Engineer: The binder covers a helix and neighbouring strands and loops on a heparinase II/III-family protein from Gammaproteobacteria.

The target is: MKIFTIDESTKNPLELTQVKGHLWKAPQEVEALAKNGKLWHLIGWHDSKQFGFYHKRKAVTINLREVEIVSINYMTRAKGKGWVALEVKYHDNVGVYPILESKTYKKEALEWCMEKIEVLQEAIGLEIEVNNYGHDC

The starting nanobody, numbered sequentially rather than by an antibody scheme, is: QVQLQESGGGLVQAGGSLRLSCAASGSNGSITTSGWYRQAPGKQREFVAISDGDLSFAAGSVKGRFTISRDNAKNTVYLQMNSLEPEDTAVYYCNVMIQKTSYWGQGTQVTVSA

In silico complex, binder last:
Amino acid sequence: MKIFTIDESTKNPLELTQVKGHLWKAPQEVEALAKNGKLWHLIGWHDSKQFGFYHKRKAVTINLREVEIVSINYMTRAKGKGWVALEVKYHDNVGVYPILESKTYKKEALEWCMEKIEVLQEAIGLEIEVNNYGHDC
Amino acid sequence: QVQLQESGGGLVQAGGSLRLSCAASGSNGSITTSGWYRQAPGKQREFVAISDGDLSFAAGSVKGRFTISRDNAKNTVYLQMNSLEPEDTAVYYCNVMIQKTSYWGQGTQVTVSA
């Protein structure tokens, strides 16, 4: 198992999203490490079967074999709010789910994703696409 | 059907430069996001550079040496690689998003000799 501190700052603009498609637990080793650290630290981890994140006492765990792709996807603002998210697409048309998101497009949220893309890839053990969906009307 | 044609790879001496091209055809849509990734033998494919047309970003290991650009009239994405080092040796893949669908190139070999 490899464990990463992805962000130690208080300025992370994304929130960890516990949707029904994710497992809301982390391994005991990850939780123990996170409990000894700062509340706002974003922790990532992976092993041969799974990857996940821990942030502000919330956990998300995802099985690698179910993953088709992980992407930073975003939609810029026009008349609506836009959004920025790290998302997982599952195989077999199960769906696309946010992992980390800002429910409003903010330039600093996209910039944070780009600054962190290398450590995010290391933390999950997968490459990450970046996709601009245009702007909302 | 969208097709990606990658070119510009090859053998170059350390300190040299290459420009990779990735031309998209078979679609009426424009590229919204473009990126370059690379895979060295026995390693995981890694991020190199991305652009959405307004913002661009490069991996820390290539920052200041590699520049992503595009020509929207030709639906073509470029990676300018300067000050090449042997550790830049890899197969380079382009990735583009067109009409909300992501496409990958087949890869082009870049080899940097000492």

Analyst: All structures and outcomes here are model predictions, plausible but unmeasured. Each trial is compared with the parent sequence, the best design so far.

Engineer: The first trial combines T32L, K100Y and S102R. In CDR1, T32 hydrogen-bonds to the target's N132 backbone. In CDR3, K100 grazes target Y133 and S102 bonds to target E129. What happens to affinity?

Analyst: Predicted affinity falls, and the model cannot place the binder reliably. Leucine cannot replace threonine's side-chain hydrogen bond, which may contribute.

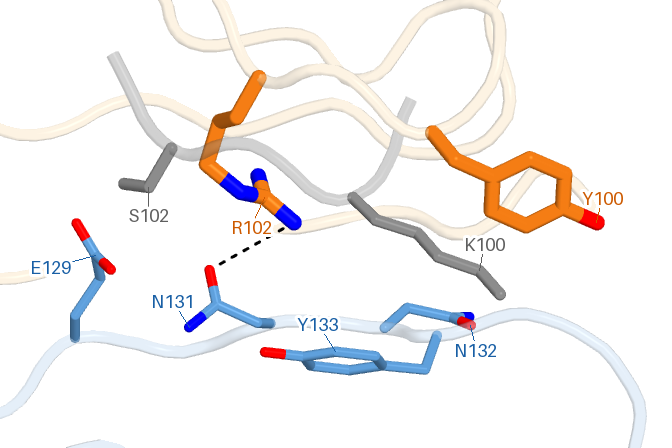
S102R and K100Y near target E129, N131 and Y133, with old side chains gray, new ones orange and target residues blue. These views use one predicted model apiece and draw its polar contacts as dashes; a bond that most other predictions lack is treated as absent in the text.

Engineer: In CDR2, I50 rests against target M114 and V130, L55 against K107, and F57 against M114. Could I50W, L55V and F57E give a tighter hold?

Analyst: No, a looser predicted hold, with no dependable pose. Tryptophan may crowd this hydrophobic patch, and glutamate puts charge beside it.

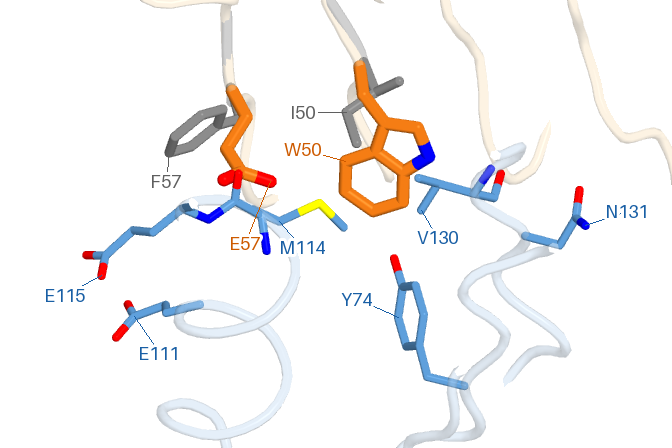
I50W and F57E overlaid on the parent pose, near target M114 and V130.

Engineer: Are T32S, D52G and F57S likely to strengthen binding? D52, in CDR2, bonds to target Y74 and touches N132. T32 and F57 meet the target's N132 and M114.

Analyst: No, they are predicted to weaken it, leaving the placement uncertain. All three side chains shrink, probably giving up contact.

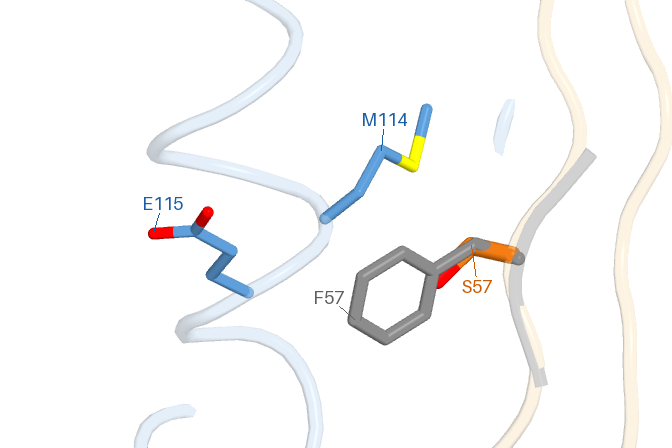
F57S overlaid on the parent pose, near target M114 and E115.

Engineer: What do I50M, D52S and F57L do to affinity? The old residues cover target M114, V130 and Y74.

Analyst: They reduce it in the model, which finds no convincing arrangement. Positions 50 and 57 stay hydrophobic, so shape may matter, or serine may fall short of Y74.

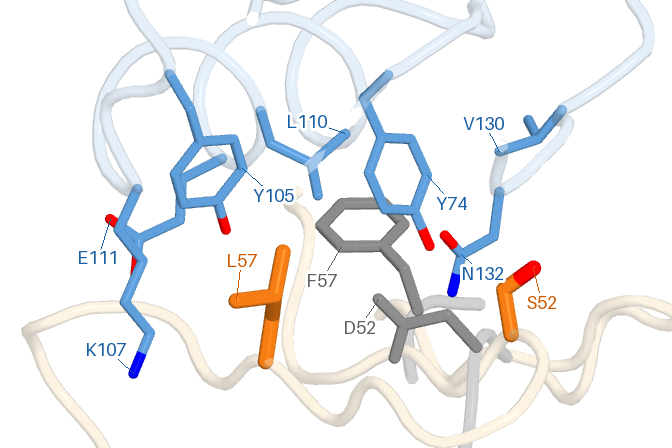
D52S and F57L near target Y74, L110 and N132.

Engineer: T33, in CDR1, touches target N131 and bonds to the N132 backbone. Could T33L tighten the hold, together with D52I and F57L at the target's Y74 and M114?

Analyst: No, the computed hold loosens and the docking is unreliable. Leucine and isoleucine plausibly leave polar target groups without partners.

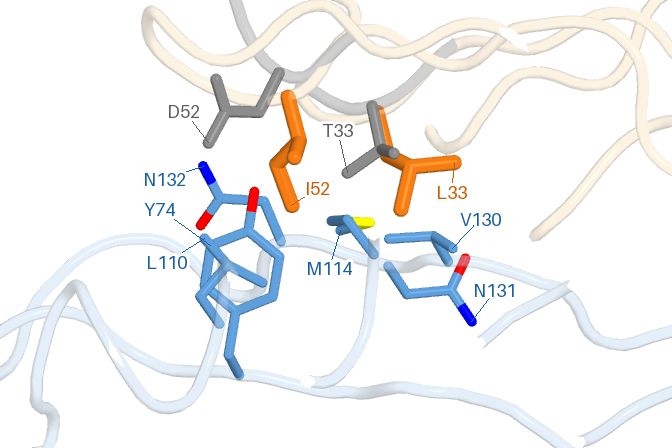
D52I and T33L overlaid on the parent pose, near target Y74, N131 and N132.

Engineer: Are I50V, D52E and F57Y, conservative substitutions facing target V130, Y74 and M114, likely to strengthen binding?

Analyst: No, weaker binding is expected, with no settled pose. The fit may be sensitive to small changes, though the contacts cannot show which one matters.

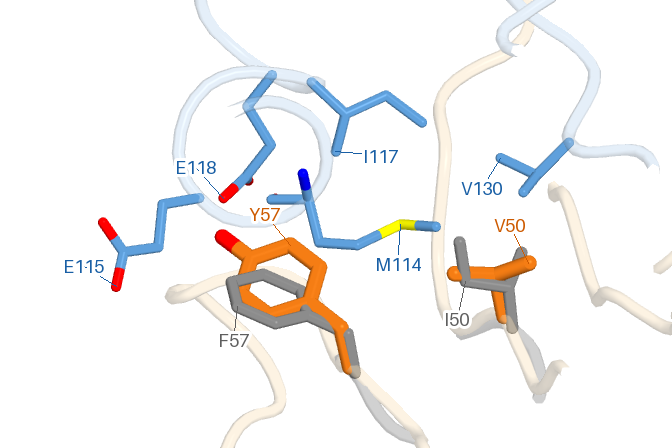
F57Y and I50V overlaid on the parent pose, near target M114, I117 and V130.

Engineer: What about affinity with T32H, L55Q and F57I, replacing residues that meet target N132, K107 and M114?

Analyst: It drops in the prediction, and the binder's position is doubtful. Losing the leucine and the aromatic ring could loosen contact with the helix, but histidine may also contribute.

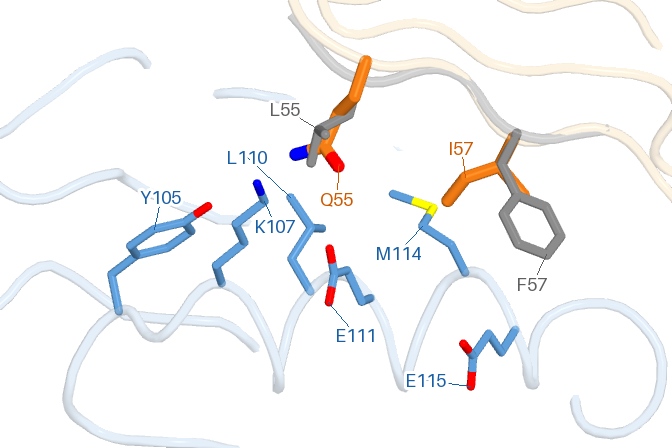
F57I and L55Q overlaid on the parent pose, near target K107, L110 and M114.

Engineer: Could T32N, T33Q and K100R give a tighter hold? Both threonines bond to the target's N132 backbone, and K100 only brushes its Y133.

Analyst: Yes, a tighter predicted hold, and this becomes the parent sequence. Q33 bonds to the backbone of target V130 and N132, and R100 to that of Y133, while N32 makes only slight contact. In the framework, R45 gains a salt bridge to target E129 and Y37 leans against it, though W104 loses its bond there. Longer polar side chains probably reach the backbone better, but no substitution earns the credit alone.

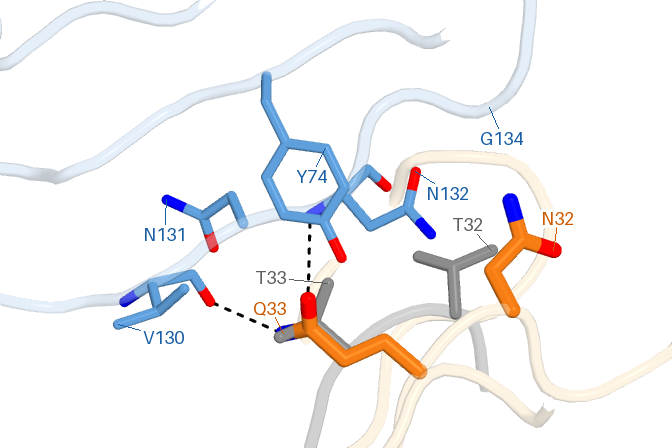
T33Q and T32N near target V130, N131, N132 and G134.

Engineer: D52 still bonds to target Y74. Is D52F alone likely to strengthen binding?

Analyst: No, it is predicted to weaken it greatly, with no trustworthy pose. Phenylalanine cannot accept that hydrogen bond and may be too bulky. Aspartate's length and polar tip seem to suit this spot.

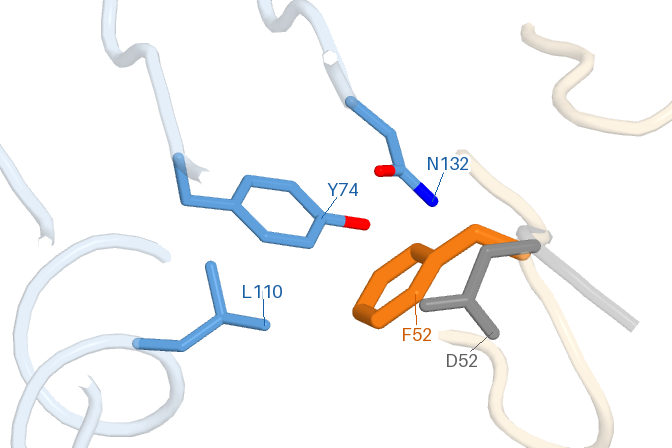
D52F overlaid on the parent pose, near target Y74, L110 and N132.

Engineer: What does Q33A do to affinity? Q33 lies along target N131 and N132 and bonds to the V130 and N132 backbone.

Analyst: It sharply reduces predicted affinity, and the placement becomes uncertain. Alanine lacks both reach and a polar group, suggesting that this position anchors the binder to the strand.

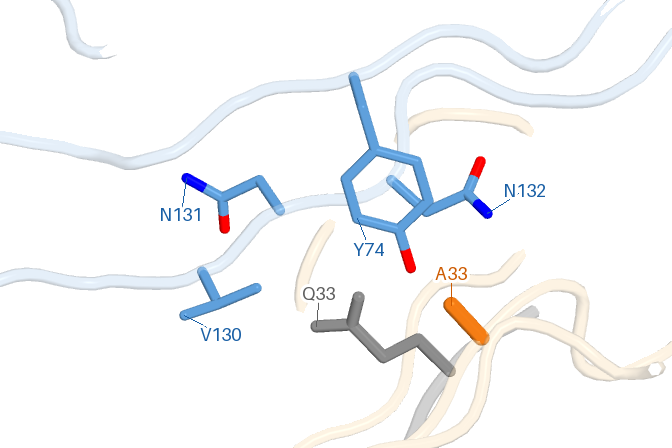
Q33A near target Y74, V130, N131 and N132.

Engineer: Could N32T, L55D and F57K tighten the hold? N32 skims target N132 and G134, L55 meets K107, and F57 now covers L110, E111 and M114.

Analyst: No, the modelled hold is far looser, without a credible pose. The new charges look complementary to K107 and E111, but probably cannot replace nonpolar contact.

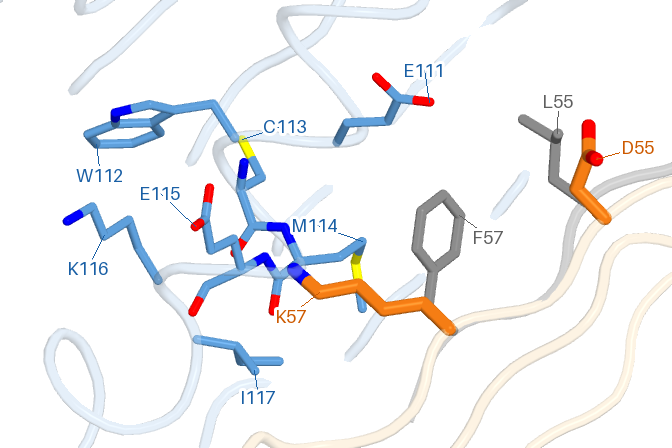
F57K and L55D overlaid on the parent pose, near target E111 and M114.

Engineer: Are D52Y, F57Y and R100Y likely to strengthen binding? The old residues engage target Y74, the helix around M114, and Y133 respectively.

Analyst: No, much weaker binding is expected, and no reliable complex emerges. A ring at 52 may be enough to explain it, as with D52F.

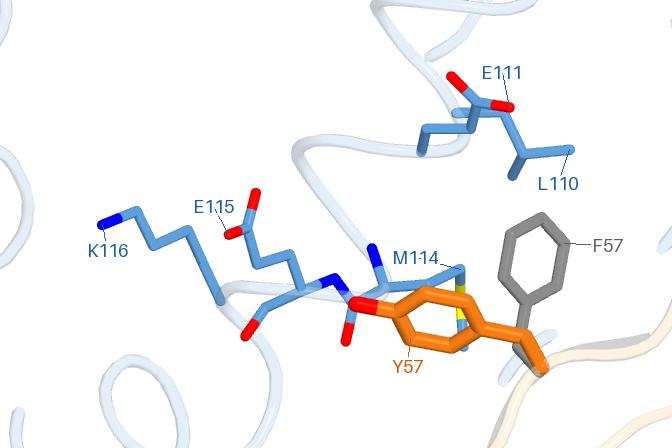
F57Y overlaid on the parent pose, near target L110, E111 and M114.

Engineer: N32 only lightly contacts target N132 and G134. What does N32S do to affinity?

Analyst: It reduces it in the model. Serine still grazes N132 but loses G134. Such faint contacts do not clearly explain the drop.

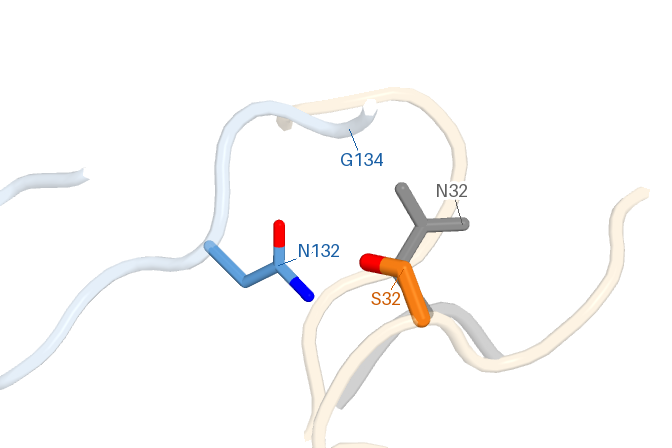
N32S near target N132 and G134.

Engineer: M97, in CDR3, rests on target N131. Could M97N give a tighter hold?

Analyst: Yes, a much tighter predicted hold, making this the parent sequence. N97 keeps that contact and adds hydrogen bonds to N131 and the N132 backbone. The binder's N32 now bonds to that backbone too, while Q33 trades its bond there for one to target Y74. A short amide that both donates and accepts hydrogen bonds probably suits this polar strand better than methionine.

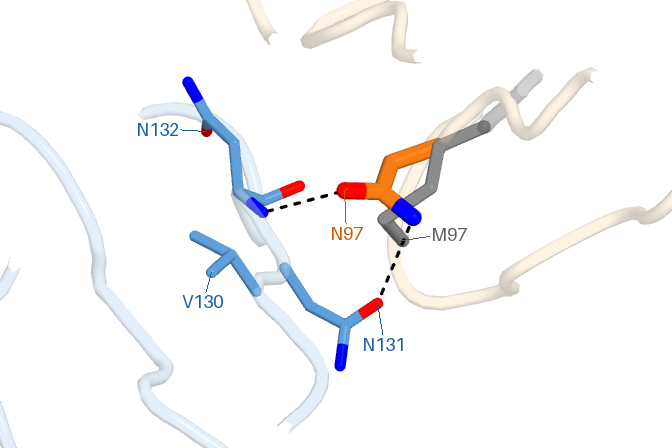
M97N near target V130, N131 and N132.

Engineer: Are F57M, N97L and S102G likely to strengthen binding? F57 covers the target helix, and both N97 and S102 now bond to target N131.

Analyst: No, they are predicted to weaken it greatly, leaving the pose unresolved. Neither leucine nor glycine can keep those side-chain bonds, and losing the ring may add to the cost.

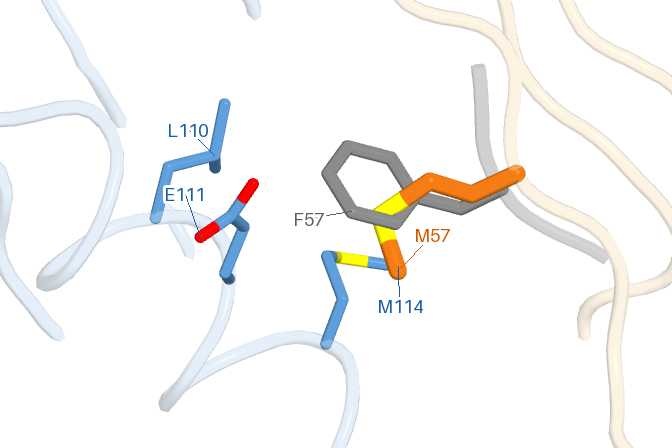
F57M overlaid on the parent pose, near target L110, E111 and M114.

Engineer: What do N32T, Q33T and N97Q do to affinity? The old residues form a hydrogen-bond network with target Y74, V130, N131 and N132.

Analyst: Predicted affinity falls steeply, with no dependable placement. All three remain polar, so length and geometry probably matter too.

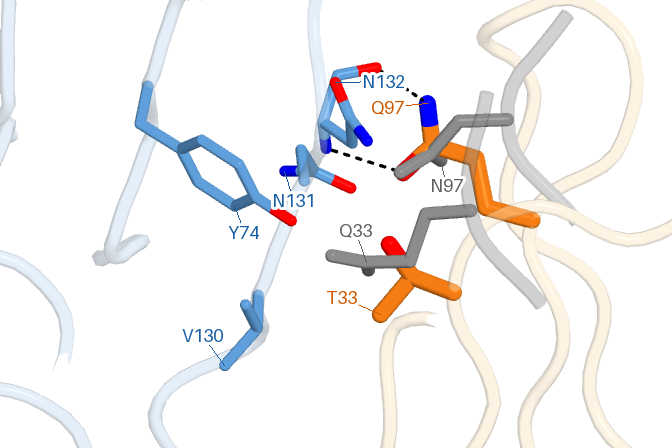
Q33T and N97Q near target Y74, V130, N131 and N132.

Engineer: Which design comes out best, and what does this target want?

Analyst: The best carries T32N, T33Q, K100R and M97N, and is predicted to bind far better than the start, with a confidently modelled interface.

Its sequence is: QVQLQESGGGLVQAGGSLRLSCAASGSNGSINQSGWYRQAPGKQREFVAISDGDLSFAAGSVKGRFTISRDNAKNTVYLQMNSLEPEDTAVYYCNVNIQRTSYWGQGTQVTVSA

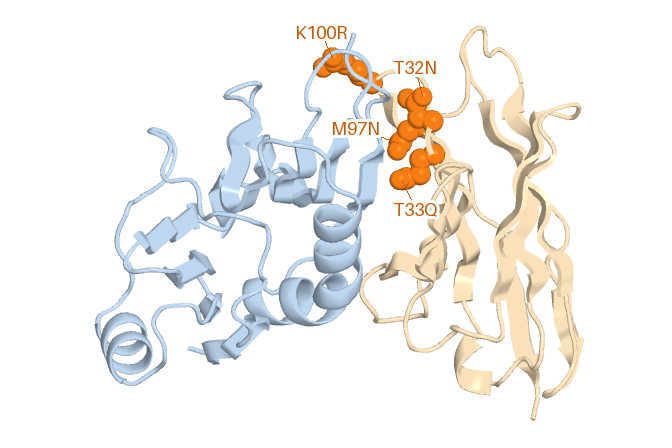
The whole final complex, with the target pale blue, the binder pale orange and the substituted side chains as orange spheres.

Analyst: The predictions favor amides along the target's V130 to N132 strand, with asparagine at binder positions 32 and 97 and glutamine at 33, plus aspartate at 52 facing target Y74. Single substitutions support each of these choices. In the framework, R45 pairs with target E127 and E129, though it goes untested.

Against the target helix, the predictions favor keeping hydrophobic I50, L55 and F57. Every trial replacing F57 fares worse, but always alongside other substitutions, so its individual role remains an inference. They argue against a bulky ring at 52, against trimming 32 or 33, and, less directly, against charged replacements at 55 and 57.